The target is an ABM domain-containing protein from Alphaproteobacteria.

Target sequence: MQARLFMMTLGPGMRDVATAIANEAYQTSKGMPGFVSATYMIFDEAGGEYGSLTVWKTEADANAAAEKLTPWVMQKIGDKFKSPPVIRLAEIHEPA

Starting nanobody binder, numbered sequentially along its chain: EVQLVESGGGLVQAGGSLRLSCVASGISLRGSLLAWYRQPPGNERDWVATIFLDQTAYADSVKGRFTVSRDNAKNTLYLQMNSLEPEDTATYYCWDDRHRIWGQGTLVTVSS

Co-folded model of the target and the binder:
Amino acid sequence: MQARLFMMTLGPGMRDVATAIANEAYQTSKGMPGFVSATYMIFDEAGGEYGSLTVWKTEADANAAAEKLTPWVMQKIGDKFKSPPVIRLAEIHEPA
Amino acid sequence: EVQLVESGGGLVQAGGSLRLSCVASGISLRGSLLAWYRQPPGNERDWVATIFLDQTAYADSVKGRFTVSRDNAKNTLYLQMNSLEPEDTATYYCWDDRHRIWGQGTLVTVSS
Repeated sequence: MQARLFMMTLGPGMRDVATAIANEAYQTSKGMPGFVSATYMIFDEAGGEYGSLTVWKTEADANAAAEKLTPWVMQKIGDKFKSPPVIRLAEIHEPA
Repeated sequence: EVQLVESGGGLVQAGGSLRLSCVASGISLRGSLLAWYRQPPGNERDWVATIFLDQTAYADSVKGRFTVSRDNAKNTLYLQMNSLEPEDTATYYCWDDRHRIWGQGTLVTVSS
């Protein structure tokens, strides 16, 4: 299985924007092939740091999701980012 | 050595056009999410445009005037800037998300 980490910094006062984006991203993600789960995180509300960890069955599924969702999020709120988002794809190790 | 090098900046009159280039060396841009950012004098670095595969996104302030594109064979990212305005004056940086590197920047000055 593959994980996709997405982290963004929007600055203070942006929680409603961040959660609205997360809700839309979730609705899109759960309808895509290979979707397993999504976790949306608030790291620092005062600094406006938010993120998601999504899990996909295969690397191809995760890549297809990134191809659809990353340009979409940039178009929706890319002008609100204080820095480039952190976007990482990683293989999941299940501990024995 | 891994680097991104921007070029094509300069002084241009309002209403004019410029084409910026960002050439990568030591890495391939193929498959990367690539972006242009700009930093106006005395301000924070602002997002301008993103390209990932065939998909693009633009900041509202540049939509319809700027076009981002890529040429994988030349390992180059482009920004075509039309109908330039003084508010577009900034240092323009390219960003490769996969490799998490910035270019050194190219200055664009738009005179009124």

All structures and binding outcomes here are computed predictions, untested by experiment.

## Candidate 1

Q: Relative to the starting design, our baseline, would T50Y/A57H in CDR2 be expected to raise or lower binding?

A: Neither; binding likely stays about level, and the baseline stands. Y50 keeps threonine's contact with target M74 and reaches P84 and P85. H57 leaves target M74 and Q75 to hydrogen-bond with the backbone of G78. The binder shifts, losing contacts such as its Y37 against target P84, so gains and losses may cancel.

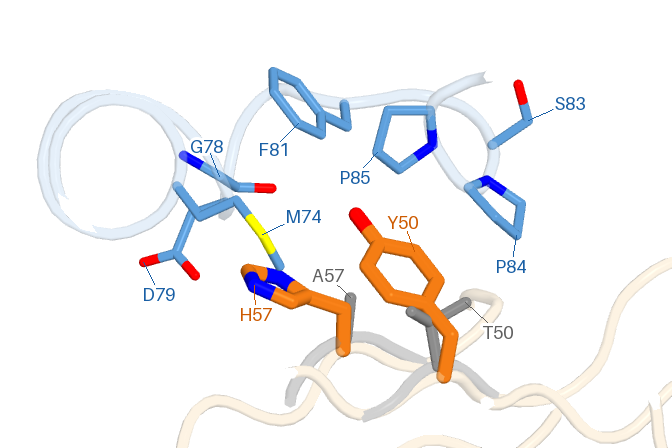
T50Y/A57H near target M74, G78, P84 and P85, with the old binder laid onto the new pose, old side chains gray, new ones orange and target residues blue. These views use one predicted model apiece and draw its polar contacts as dashes; the discussion ignores those that don't recur across predictions.

## Candidate 2

Q: Does Q55L/A57N in CDR2 weaken or strengthen association with the target?

A: It weakens predicted association greatly and is dropped. In the baseline, Q55 rests on target P71, and A57 on target M74 and Q75. The swaps remove one amide and add another, but the variant cannot be placed reliably, so contacts cannot say which matters.

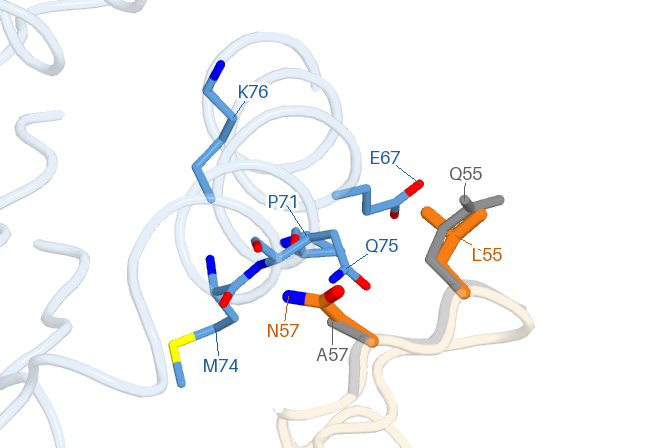
Q55L/A57N laid onto the earlier pose, near target P71, M74 and Q75.

## Candidate 3

Q: Could F52E/L53G in CDR2 boost affinity for the target?

A: Yes, predicted binding improves, and this becomes the baseline. F52 lay against target A66, E67 and P71, whereas E52 touches only E67. G53 gives up leucine's steady contact with that same residue. The contacts do not explain the gain, though shedding hydrophobic bulk beside a charged residue might help.

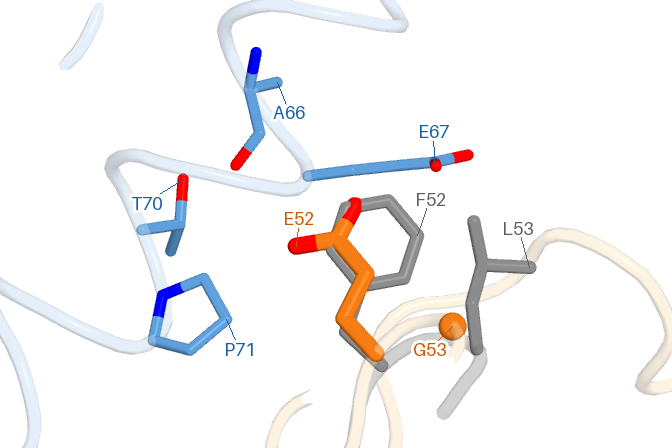
F52E/L53G beside target A66, E67, T70 and P71.

## Candidate 4

Q: Suppose we claim that T50L in CDR2 impairs recognition of the target. True?

A: True, predicted recognition is impaired, so T50 stays. Leucine keeps the contact with target M74 and adds P71, yet touching more does not help. This single swap suggests that the site suits threonine's smaller size or its hydroxyl.

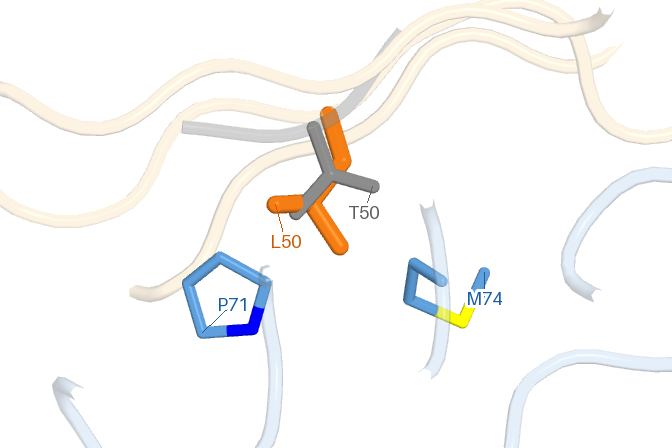
T50L beside target P71 and M74.

## Candidate 5

Q: What do you predict for target engagement with L33R/T50I, spanning CDR1 and CDR2?

A: Probably far weaker engagement, and neither swap is kept. The baseline sets L33 against target T70 and T50 against target M74, while the variant has no dependable binding geometry. A charge at this largely nonpolar patch may be costly, but isoleucine could also be responsible.

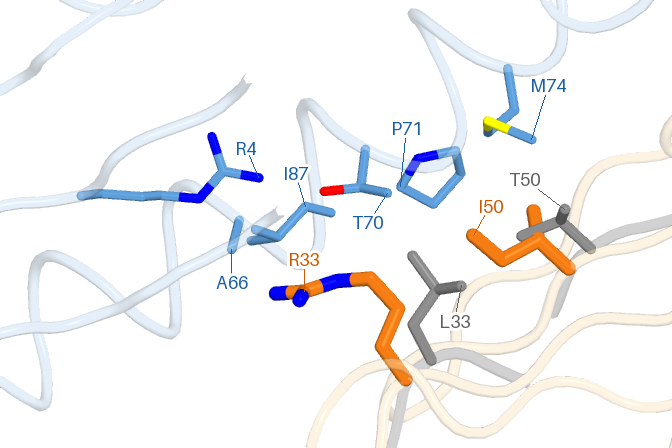
L33R/T50I near target R4, T70, M74 and I87.

## Candidate 6

Q: Does the A57S/R100A variant hold on to the target more tightly?

A: Seemingly not; its predicted grip loosens sharply, and the baseline stands. A57 in CDR2 had nestled against target P71, M74 and Q75, while R100 in CDR3 touched target R88 despite their shared positive charge. Removing that repulsion sounds helpful, but the pair yields no trustworthy complex to interpret.

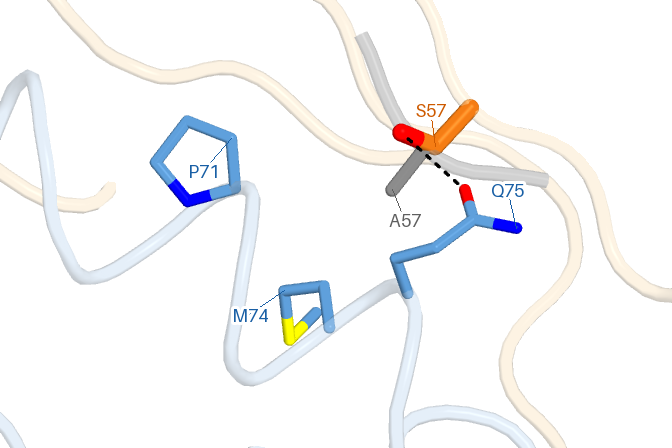
A57S beside target P71, M74 and Q75.

## Candidate 7

Q: Would A57Y alone be expected to raise or lower binding relative to the baseline?

A: Lower it, most likely, and by a lot, so A57 stays. Alanine's methyl group fits against target P71, M74 and Q75, whereas tyrosine leaves the binder's placement uncertain. The ring may be too large for this arrangement. Histidine was tolerated here, but alongside T50Y and in a shifted pose.

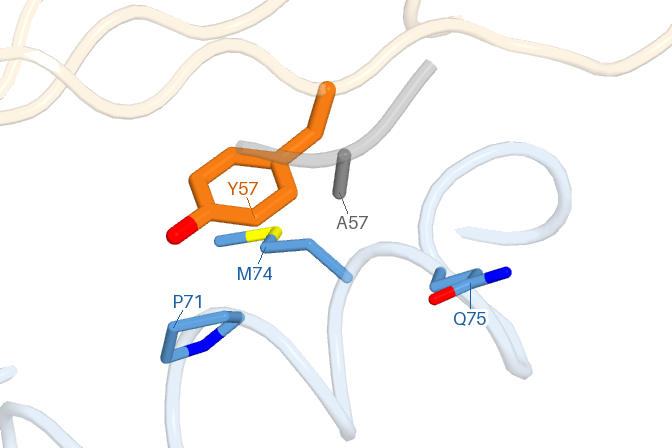
A57Y beside target P71, M74 and Q75.

## Candidate 8

Q: Does T56H/R100G weaken or strengthen the association?

A: The modelled association is much weaker, and both swaps are dropped. T56 in CDR2 only grazed target Q75, and R100 leaned on target R88. Histidine adds bulk, while glycine removes a side chain and may loosen CDR3. Without a credible bound structure, the cause stays open.

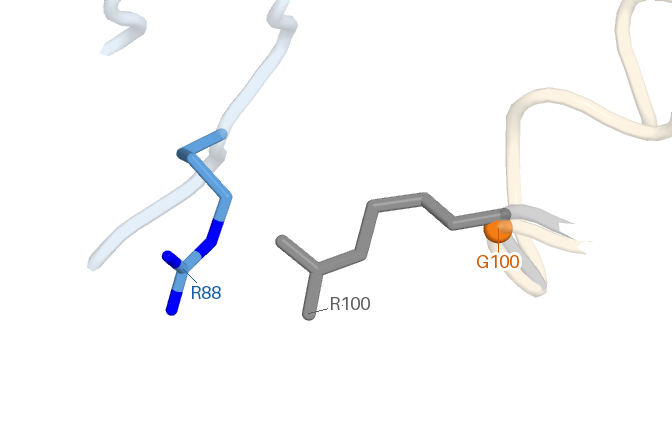
R100G laid onto the earlier pose, near target R88.

## Candidate 9

Q: Could Q55N/A57R boost the binder's affinity?

A: No, it is predicted to reduce binding greatly, and the baseline holds. Asparagine shortens the side chain that met target P71, and arginine puts a long, charged chain where alanine met target P71, M74 and Q75. No convincing pose emerges. Crowding at 57 would fit the tyrosine result, though this pair does not isolate it.

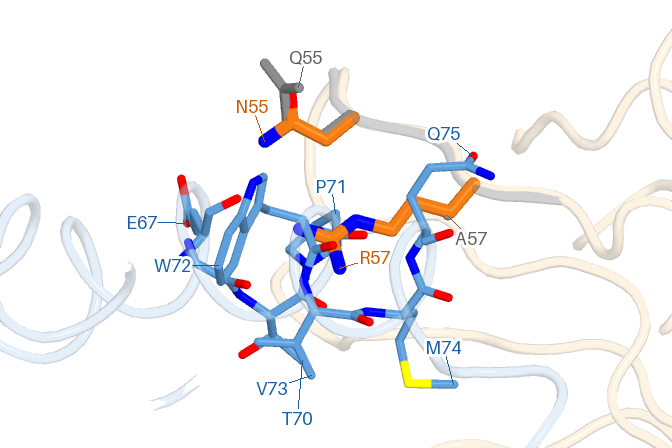
Q55N/A57R laid onto the earlier pose, near target E67, P71, M74 and Q75.

## Candidate 10

Q: S32K in CDR1 would impair recognition of the target. True or false?

A: False; predicted recognition improves, and K32 joins the baseline. Neither serine nor lysine makes a lasting target contact here, although binder R100 regains its contact with target V86. The benefit may be indirect, through loop shape or overall charge.

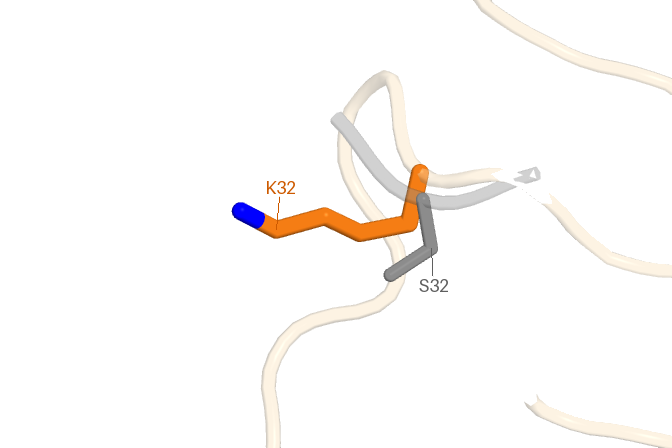
S32K, with no target residue close enough to be drawn.

## Candidate 11

Q: What consequence would you expect from L33M/Y58W for target engagement?

A: Probably weaker engagement, as modelled, so neither swap stays. M33 touches target T70 as leucine did, and W58 in CDR2 preserves the backbone hydrogen bond to target Q75. Elsewhere, binder E52 gains a hydrogen bond to target T70, while binder W47 and D60 draw away from target D79. These mixed changes offer no clear explanation.

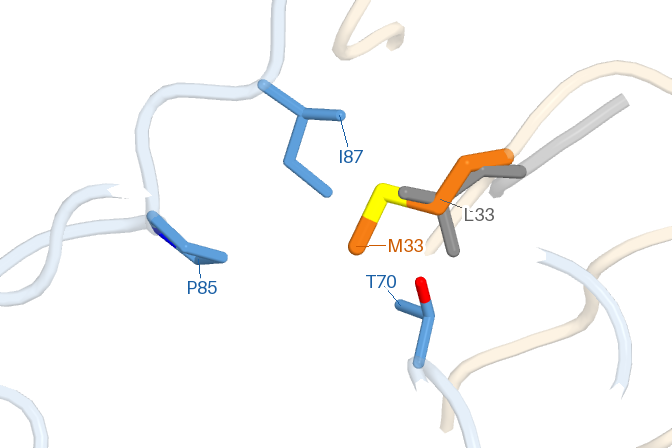
L33M near target T70, P85 and I87.

## Candidate 12

Q: Does G53Y/R100E give the binder a tighter hold?

A: Seemingly not; the computed hold is far looser, and the baseline is retained. G53 merely brushed target E67, and R100 lay on target V86 near R88. Glutamate might be expected to attract R88, but no reliable complex supports that pairing. Losing arginine's reach or adding a ring at 53 could each be costly.

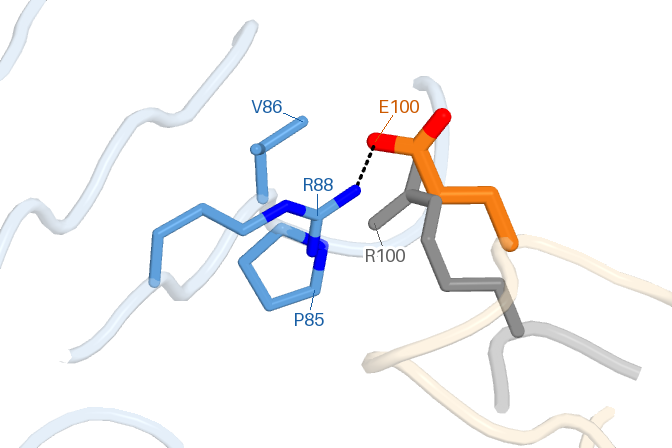
R100E near target P85, V86 and R88.

## Candidate 13

Q: Against the baseline, should we expect L33F/Q55T to raise or lower binding?

A: Raise it, the prediction says, and both swaps enter the baseline. Where leucine met only target T70, F33 also reaches M74, P85 and I87, a nonpolar surface suited to an aromatic ring. T55 keeps the contact with target P71 and hydrogen-bonds to the backbone of E67.

Binder D54 also gains a backbone hydrogen bond to target E67, although their negative charges now sit close, and binder A57 loses target M74. Fuller packing and new hydrogen bonds may both contribute, so neither swap gets sole credit.

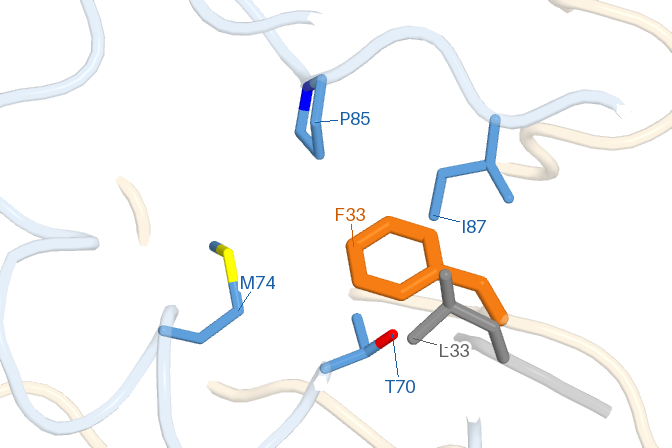
L33F near target T70, M74, P85 and I87.

## Candidate 14

Q: Does G31N/R100K weaken or strengthen association with the target?

A: It weakens predicted association and is dropped. Position 31 in CDR1 has no steady target contact either way. R100 had hydrogen-bonded to the backbone of target P85 and rested on V86, whereas K100 only skims V86 and I87. Positive charge alone seems a poor substitute for arginine's guanidinium group, though G31N may contribute indirectly.

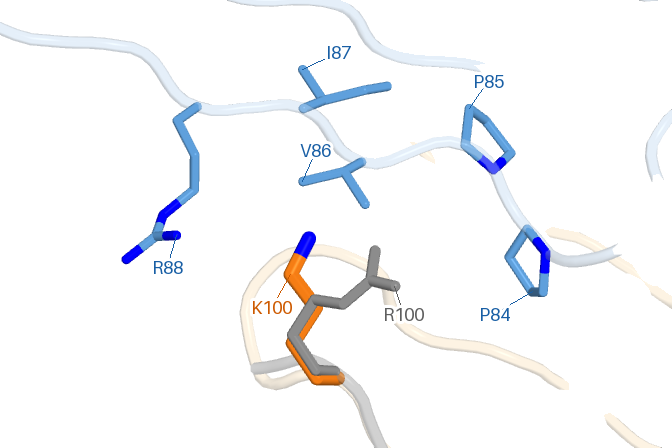
R100K near target P85, V86, I87 and R88.

## Candidate 15

Q: Could E52I/A57G boost affinity?

A: No, predicted binding falls steeply, and the baseline stays. I52 touches target A66, E67 and P71, just as E52 does in the current baseline. G57 loses alanine's packing against target P71 and Q75, only grazing P71. Binder F33 and T50 both lose target M74, and binder D54 loses its hydrogen bond to target E67. The missing methyl group may unsettle CDR2, but E52I cannot be ruled out.

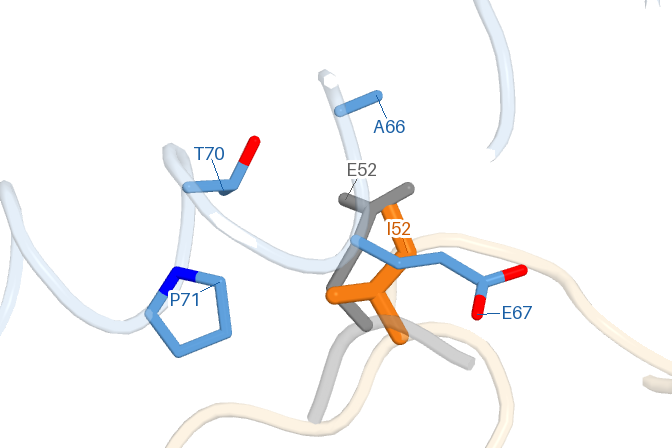
E52I beside target A66, E67, T70 and P71.

## Candidate 16

Q: Consider the claim that F33L/T56S impairs recognition. Is it true?

A: True, modelled recognition suffers, and neither swap is kept. Leucine holds target T70 and I87 but loses M74 and P85. S56 brushes target P71 much as threonine did, while binder T55 loses its hydrogen bond to target E67. This fits a role for the ring at 33, without isolating it.

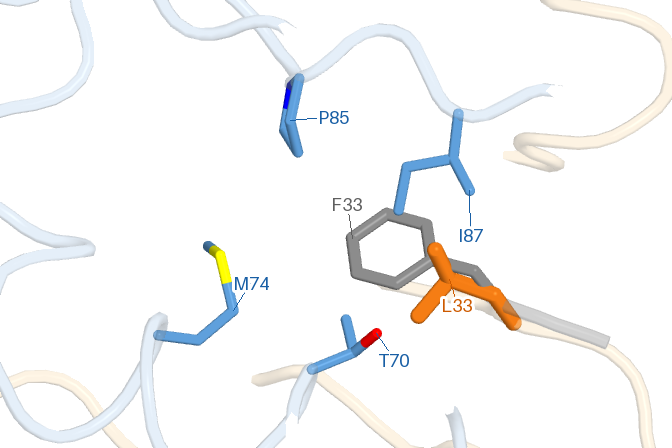
F33L near target T70, M74, P85 and I87.

## What the predictions favor

The best design is candidate 13, which carries S32K/L33F/F52E/L53G/Q55T and is predicted to bind far better than the start, with a confidently modelled interface.

Final sequence: EVQLVESGGGLVQAGGSLRLSCVASGISLRGKFLAWYRQPPGNERDWVATIEGDTTAYADSVKGRFTVSRDNAKNTLYLQMNSLEPEDTATYYCWDDRHRIWGQGTLVTVSS

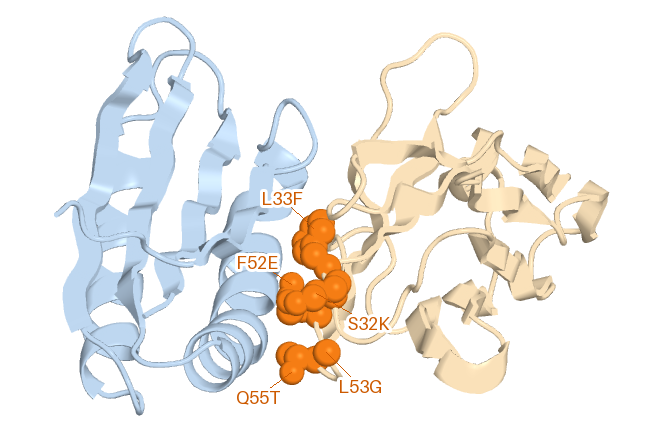
The whole final complex, with the target pale blue, the binder pale orange and side chains that differ from the start as orange spheres.

The predictions favor a binder that covers the nonpolar surface between the target's helix and its P84–I87 stretch. An aromatic F33 spans target T70, M74, P85 and I87. Binder W47 and a compact T50 meet target M74, while the untested binder aromatics Y37, W95 and W102 surround target P84.

Along the helix, they favor a small alanine at binder position 57, a short polar T55, and backbone hydrogen bonds from binder D54 and Y58 to target E67 and Q75. The E52/G53 pair is preferred to the original hydrophobic pair, and K32 helps without steady contact. In CDR3, D97 forms a salt bridge with target R88 and a hydrogen bond to the I87 backbone, while R100 bonds to the backbone of target P85.

The clearest swaps to avoid are T50L and A57Y, each predicted to weaken binding alone. Paired swaps also argue against replacing R100, despite its like-charged neighbor, and against other changes to A57, none of which improves predicted binding.